Engineer: The target is a bacterial HEPN domain-containing protein: MKSHIEYWKKSAQKNWKTSLDLFKTKHYDACLFFCHLTIEKLLKGLVVQETKTPAPHTHDLIKLAHLARIDLSSEQAEQFNEISTFNIVGRYQDEKNAFHKKITKPYCEKWLKTSEKLYLWLKKEYQNQ

The starting nanobody, numbered sequentially along its chain, is: EVQLVESGGGVVQPGGSLRLSCAASGFTSEVVMDYWYRQAAGIERELIASISSVGFRSYVDSVKGRFTISRDNSENTMYLQMNSLRAEDTGLYYCASEYYFGDGDEEEVEEYWGQGTLVTVSS

Analyst: Every structure and binding outcome here is computed rather than measured.

Engineer: Would you expect S52R to loosen this binder's hold on the target?

Analyst: Yes, the predicted hold loosens greatly. Ser52 in CDR2 rests against target Leu20 and hydrogen-bonds to target Glu116. With arginine, no reliable pose emerges, perhaps because the long side chain cannot fit where serine sits.

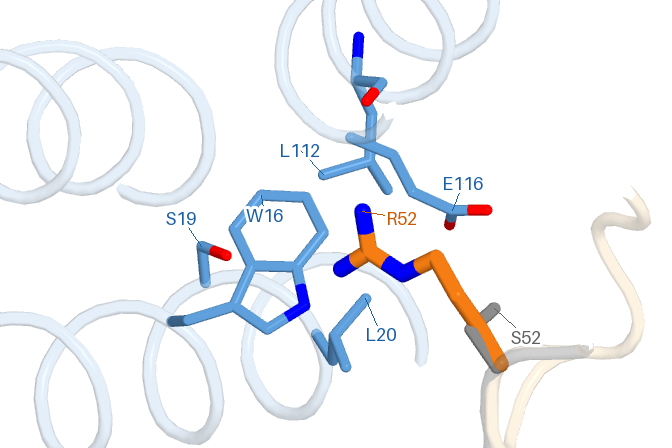
S52R overlaid on the earlier pose, with the old side chain gray, the new one orange, and target residues including Leu20 and Glu116 blue. Here and below, any dashes link polar atoms that lie close in one sampled model; only those that persist from model to model count as bonds in the text.

Engineer: If the F56L variant were made, would it lose grip?

Analyst: Yes, its modelled grip weakens sharply. Phe56 in CDR2 nestles among the target's Phe23, Glu109, Leu112 and Lys113, whereas the leucine candidate cannot be placed with confidence. Leucine is also hydrophobic, so the ring's size and flat shape may be what matters.

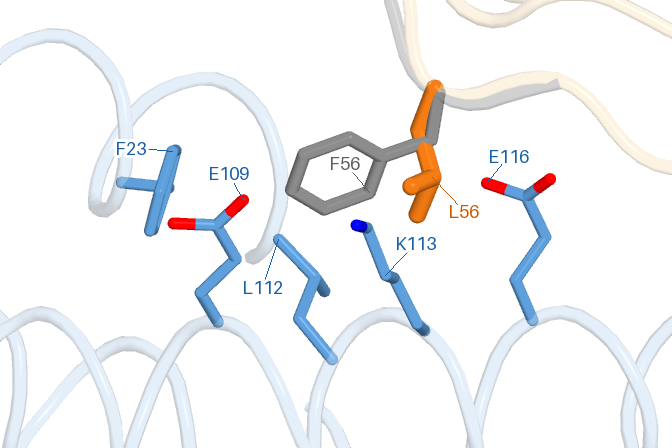
F56L overlaid on the earlier pose, beside target Phe23, Leu112 and Lys113.

Engineer: Rate Y35A: helps, hurts, or neutral?

Analyst: About neutral in the prediction, so the start remains the incumbent. Tyr35 in CDR1 touches target Leu120 and hydrogen-bonds to target Lys123, while alanine makes no lasting contact. New contacts may compensate: binder Met33 meets target Leu120, and binder Ser50 and Ser53 hydrogen-bond to target Glu116 and Lys24, respectively.

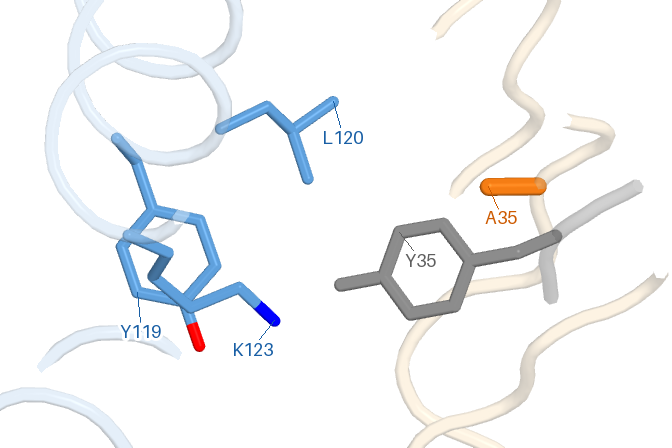
Y35A beside target Tyr119, Leu120 and Lys123.

Engineer: Estimate whether F56I improves, impairs, or maintains binding.

Analyst: It impairs predicted binding. Isoleucine still touches target Leu112 and Lys113 but misses target Phe23 and Glu109. The pose shifts, and binder Tyr35 loses its hydrogen bond. As with leucine, a smaller aliphatic group seems a poor substitute for the ring.

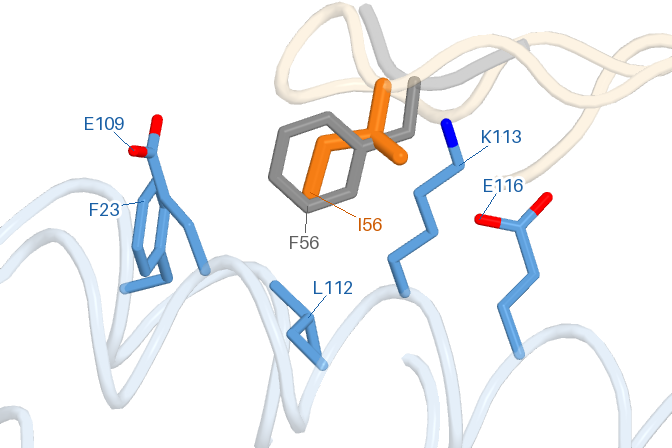
F56I beside target Phe23, Glu109, Leu112 and Lys113.

Engineer: Is R57T likely to hurt the interaction?

Analyst: No, it is predicted to help, and this candidate becomes the incumbent. Neither arginine nor threonine at this CDR2 position keeps contact with the target, so the contacts don't explain the gain.

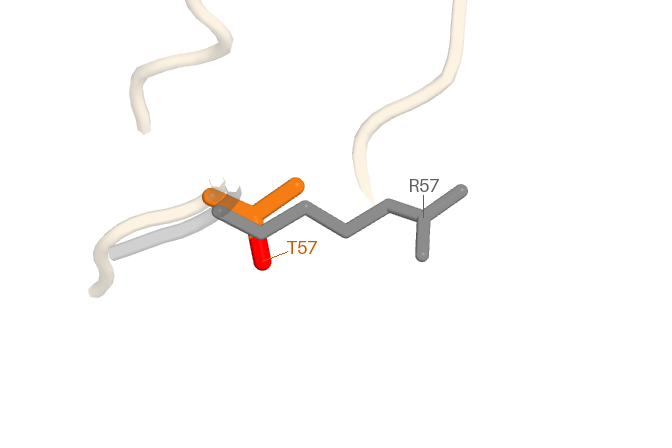
R57T, with no target residue near enough to draw.

Engineer: Would you expect E107R to loosen the incumbent's hold?

Analyst: Yes, the computed hold loosens. Both residues at this CDR3 position make a backbone hydrogen bond to target Lys14. With that unchanged, the cost may come from turning a negative charge positive beside a lysine-rich helix.

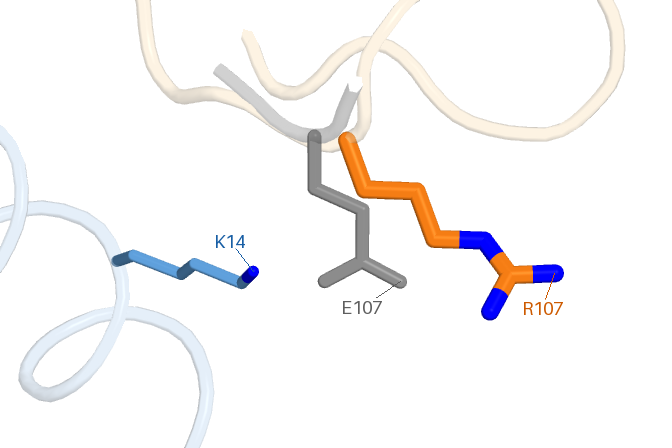
E107R beside target Lys14.

Engineer: Would a G102D variant lose grip on the target?

Analyst: No, its grip is predicted to tighten, and G102D joins R57T in the incumbent. This CDR3 position has no persistent target contact before or after. Extra negative charge might suit the target's lysines, or replacing glycine might stiffen the loop, but the contacts establish neither.

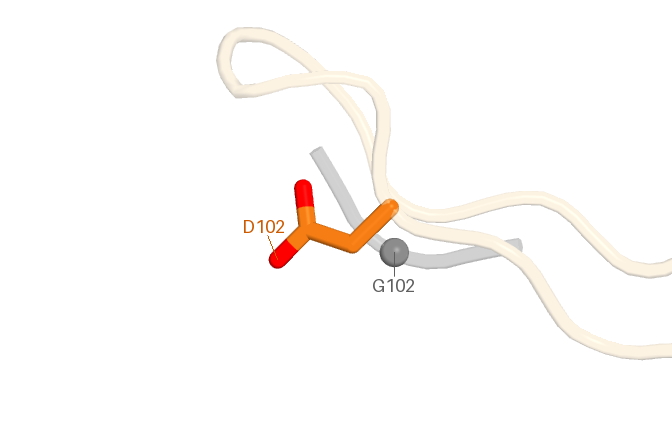
G102D, with no target residue near enough to draw.

Engineer: Does Y35N help, hurt, or make no difference?

Analyst: It hurts predicted binding. Asparagine gives up tyrosine's contacts with target Leu120 and Lys123, and the binder adopts a different pose. Alanine loses the same contacts harmlessly in the starting design, so their loss alone doesn't explain this result.

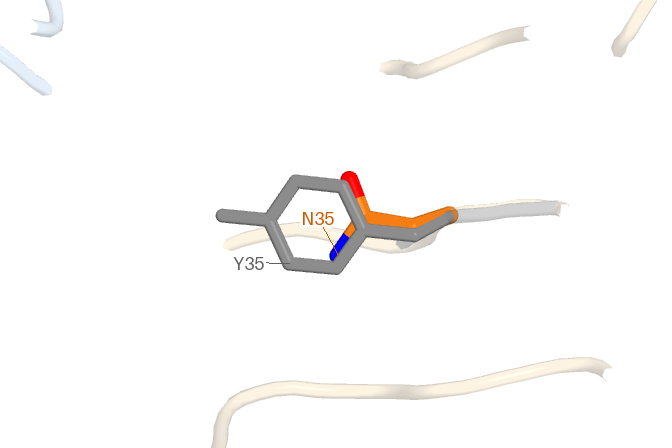
Y35N, with the old binder overlaid on the new pose and no target residue near enough to draw.

Engineer: What is your estimate for V109E: improved, impaired, or maintained binding?

Analyst: Severely impaired, according to the prediction. Val109 in CDR3 lies against target Gln13 and Lys14, and glutamate keeps only the first contact. Binder Glu107 gains a salt bridge to target Lys14, but binder Glu110 loses its bridge to target Lys10. This spot probably wants nonpolar packing against the lysine's hydrocarbon stem more than another charge.

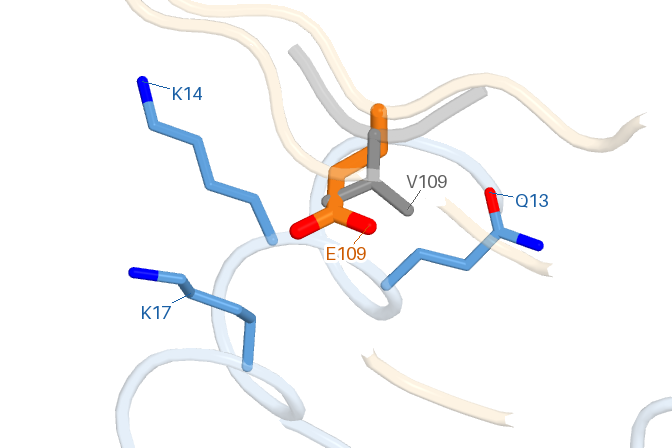
V109E beside target Gln13, Lys14 and Lys17.

Engineer: Is V32K likely to harm the interaction?

Analyst: Yes, the predicted harm is large. Val32 in CDR1 leans on target Lys17. Lysine keeps that contact and adds a salt bridge to target Asp21, while binder Glu98 gains a hydrogen bond to target Gln13. However, binder Glu30 loses its bridge to target Lys17. A positive charge beside that lysine may disturb more than the new bonds repay.

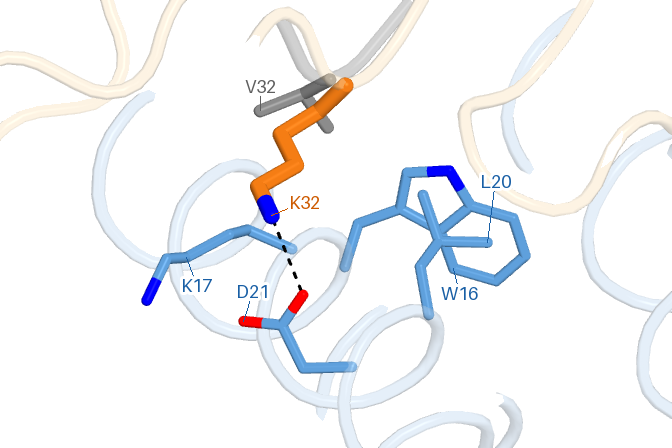
V32K beside target Trp16, Lys17, Leu20 and Asp21.

Engineer: Would you expect E30W to loosen the hold?

Analyst: Yes, the modelled hold is far looser. Glu30 in CDR1 forms a salt bridge with target Lys17, though it sits near the like charge of target Asp21. Tryptophan instead touches target Val89 and Gly90 in a different pose, suggesting that its bulk is poorly accommodated in the original arrangement.

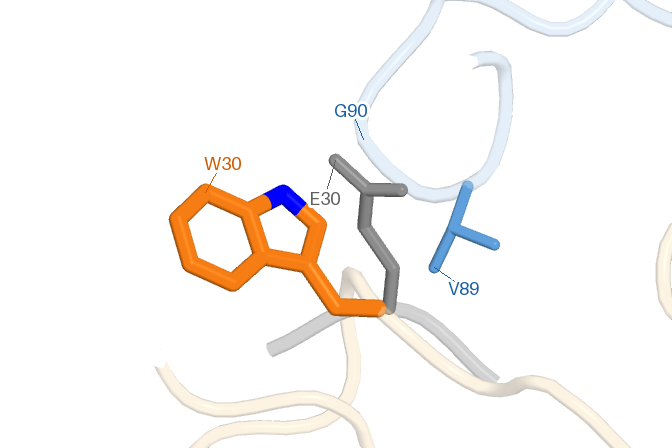
E30W beside target Val89 and Gly90, with the old binder overlaid on the new pose.

Engineer: If the S58N variant were made, would it lose grip?

Analyst: No, its predicted grip tightens, so the incumbent now carries R57T, G102D and S58N. Ser58 in CDR2 only grazes target Leu120. Asparagine settles against target Lys117 and Leu120 and hydrogen-bonds to target Glu116. Binder Ser52 also recovers its bond to that glutamate, absent in the previous incumbent. The amide's extra reach plausibly helps anchor the loop.

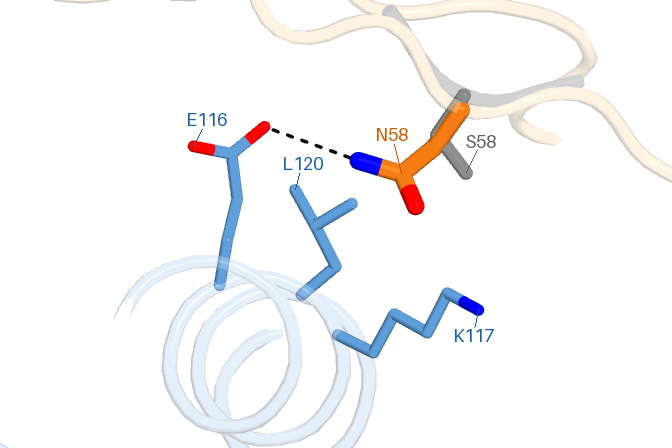
S58N beside target Glu116, Lys117 and Leu120.

Engineer: Rate E111W: helps, hurts, or neutral?

Analyst: It hurts computed binding. Glu111 in CDR3 forms a salt bridge with target Lys123, which tryptophan merely brushes. Binder Glu98 gains a hydrogen bond to target Gln13 but stops packing against target Tyr119. The lost charge pair is the likeliest cost.

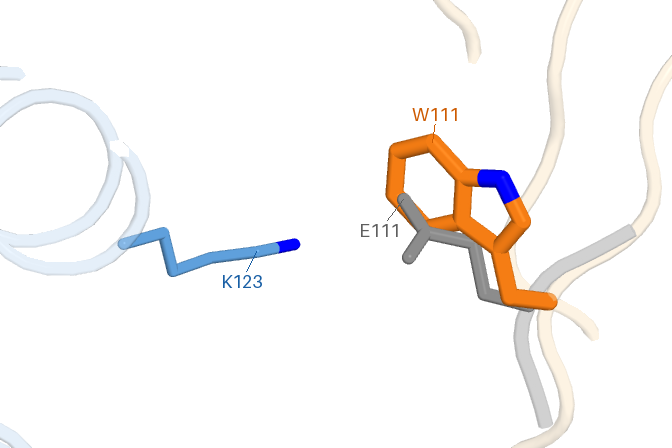
E111W beside target Lys123.

Engineer: Estimate whether E30Y improves, impairs, or maintains binding.

Analyst: It is expected to impair it. In this incumbent, binder Glu30 bridges to both Lys17 and Lys24 of the target. Tyrosine replaces those salt bridges with packing against target Lys17 and hydrogen bonds to target Asp21 and Lys24. Together with tryptophan, it suggests that large aromatics suit this polar patch poorly.

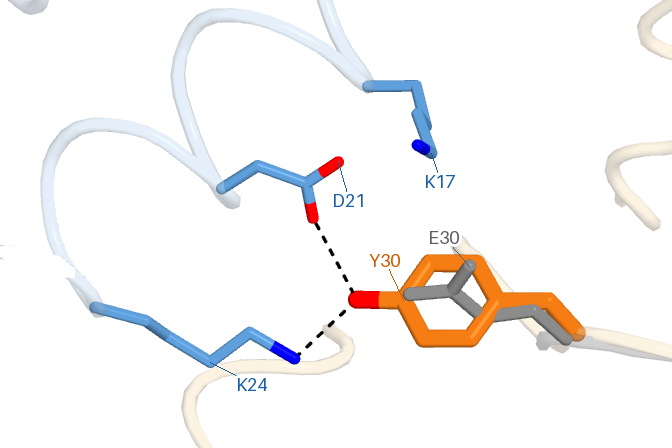
E30Y beside target Lys17, Asp21 and Lys24.

Engineer: Is N58Y likely to hurt the interaction?

Analyst: Yes, it is predicted to hurt. Tyrosine retains the packing against target Lys117 and Leu120, but the pose shifts, and binder positions 58 and 52 both lose their hydrogen bonds to target Glu116. Serine may be too short to make that bond from position 58, and tyrosine too long.

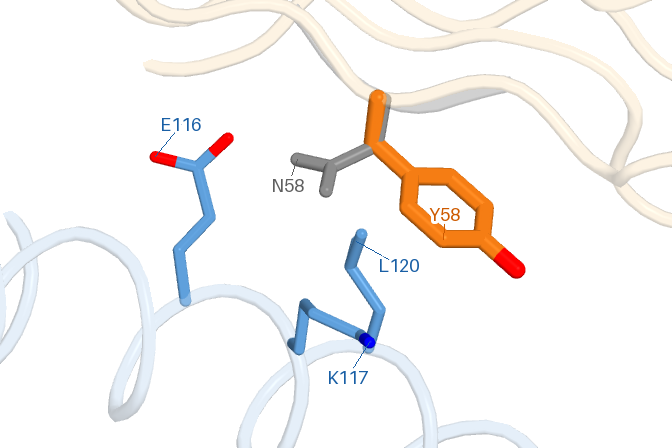
N58Y beside target Glu116, Lys117 and Leu120.

Engineer: Would you expect E30Q to loosen the hold?

Analyst: No, the predicted hold is about the same, and the incumbent stays. Glutamine loses the salt bridges to target Lys17 and Lys24 but hydrogen-bonds to target Asp21, where glutamate faces a like charge. These effects may cancel, so size and polarity seem more important here than charge.

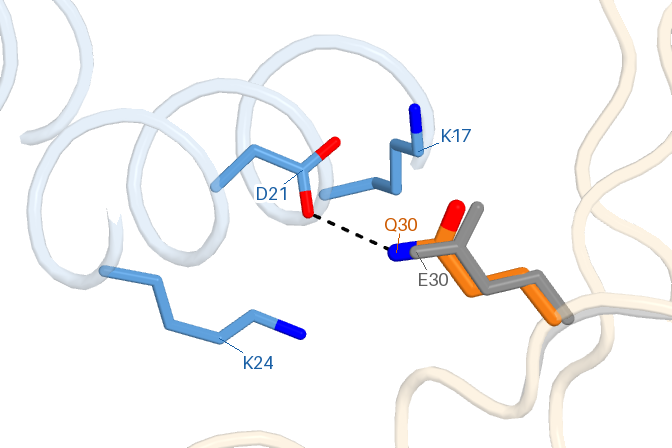
E30Q beside target Lys17, Asp21 and Lys24.

Engineer: Would a V54L variant lose grip?

Analyst: No, its modelled grip is essentially unchanged, and the edit is not carried forward. Both residues at this CDR2 position cover target Leu20, Phe23 and Lys24, which may explain the tolerance. Binder Ser52 loses its contacts with target Leu20 and Glu116, and binder Glu98 trades packing against target Tyr119 for a hydrogen bond to target Gln13, without evident net cost.

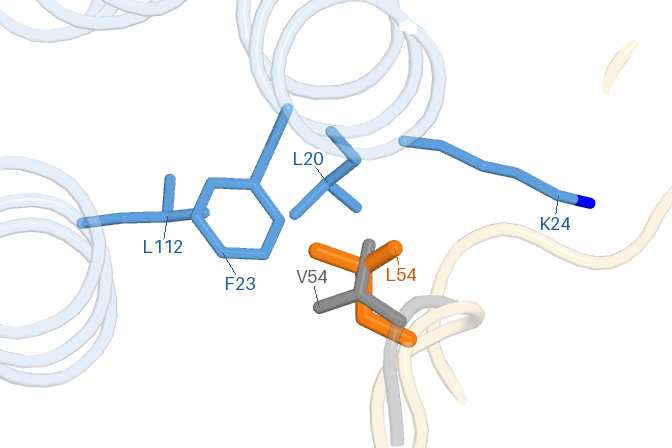
V54L beside target Leu20, Phe23 and Lys24.

Engineer: Which candidate is best overall?

Analyst: The one carrying R57T, S58N and G102D, which has a confidently modelled interface and is predicted to bind far better than the start: EVQLVESGGGVVQPGGSLRLSCAASGFTSEVVMDYWYRQAAGIERELIASISSVGFTNYVDSVKGRFTISRDNSENTMYLQMNSLRAEDTGLYYCASEYYFDDGDEEEVEEYWGQGTLVTVSS

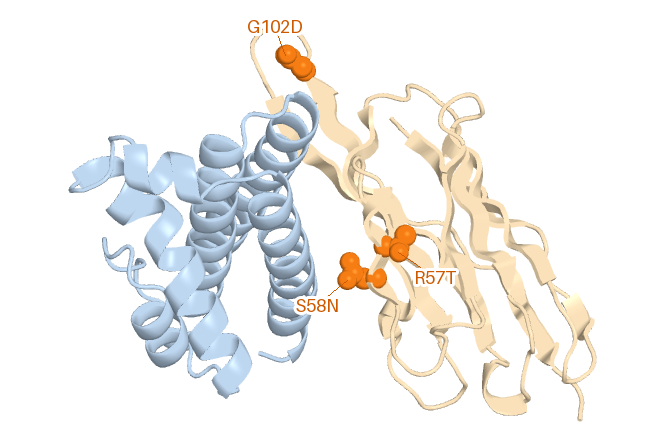
The final complex, with the target pale blue, the binder pale orange, and the side chains changed by R57T, S58N and G102D as orange spheres.

Engineer: What does this target want from a binder?

Analyst: The predictions favor a binder that covers the nonpolar patches on its helices and meets their lysines with acidic or polar groups. In CDR2, that means aromatic Phe56 against target Phe23 and Leu112, valine or leucine at 54, small Ser52, and Asn58 reaching target Glu116. In CDR1, they favor Val32 against target Lys17 and glutamate or glutamine at 30, while 35 tolerates alanine, at least in the starting design. In CDR3, they favor nonpolar Val109 and acidic residues at 107 and 111. Binder Glu98 and Glu110 also pair with target lysines, though no edit tests them. Binder Thr57 and Asp102 help predicted binding without steady contact.

The predictions disfavor positive charge at binder positions 32, 52 and 107, bulky aromatics at 30, 58 and 111, aliphatic replacements at 56, asparagine at 35 and glutamate at 109. Even on this highly charged surface, a new salt bridge can accompany much weaker predicted binding when an existing one is lost.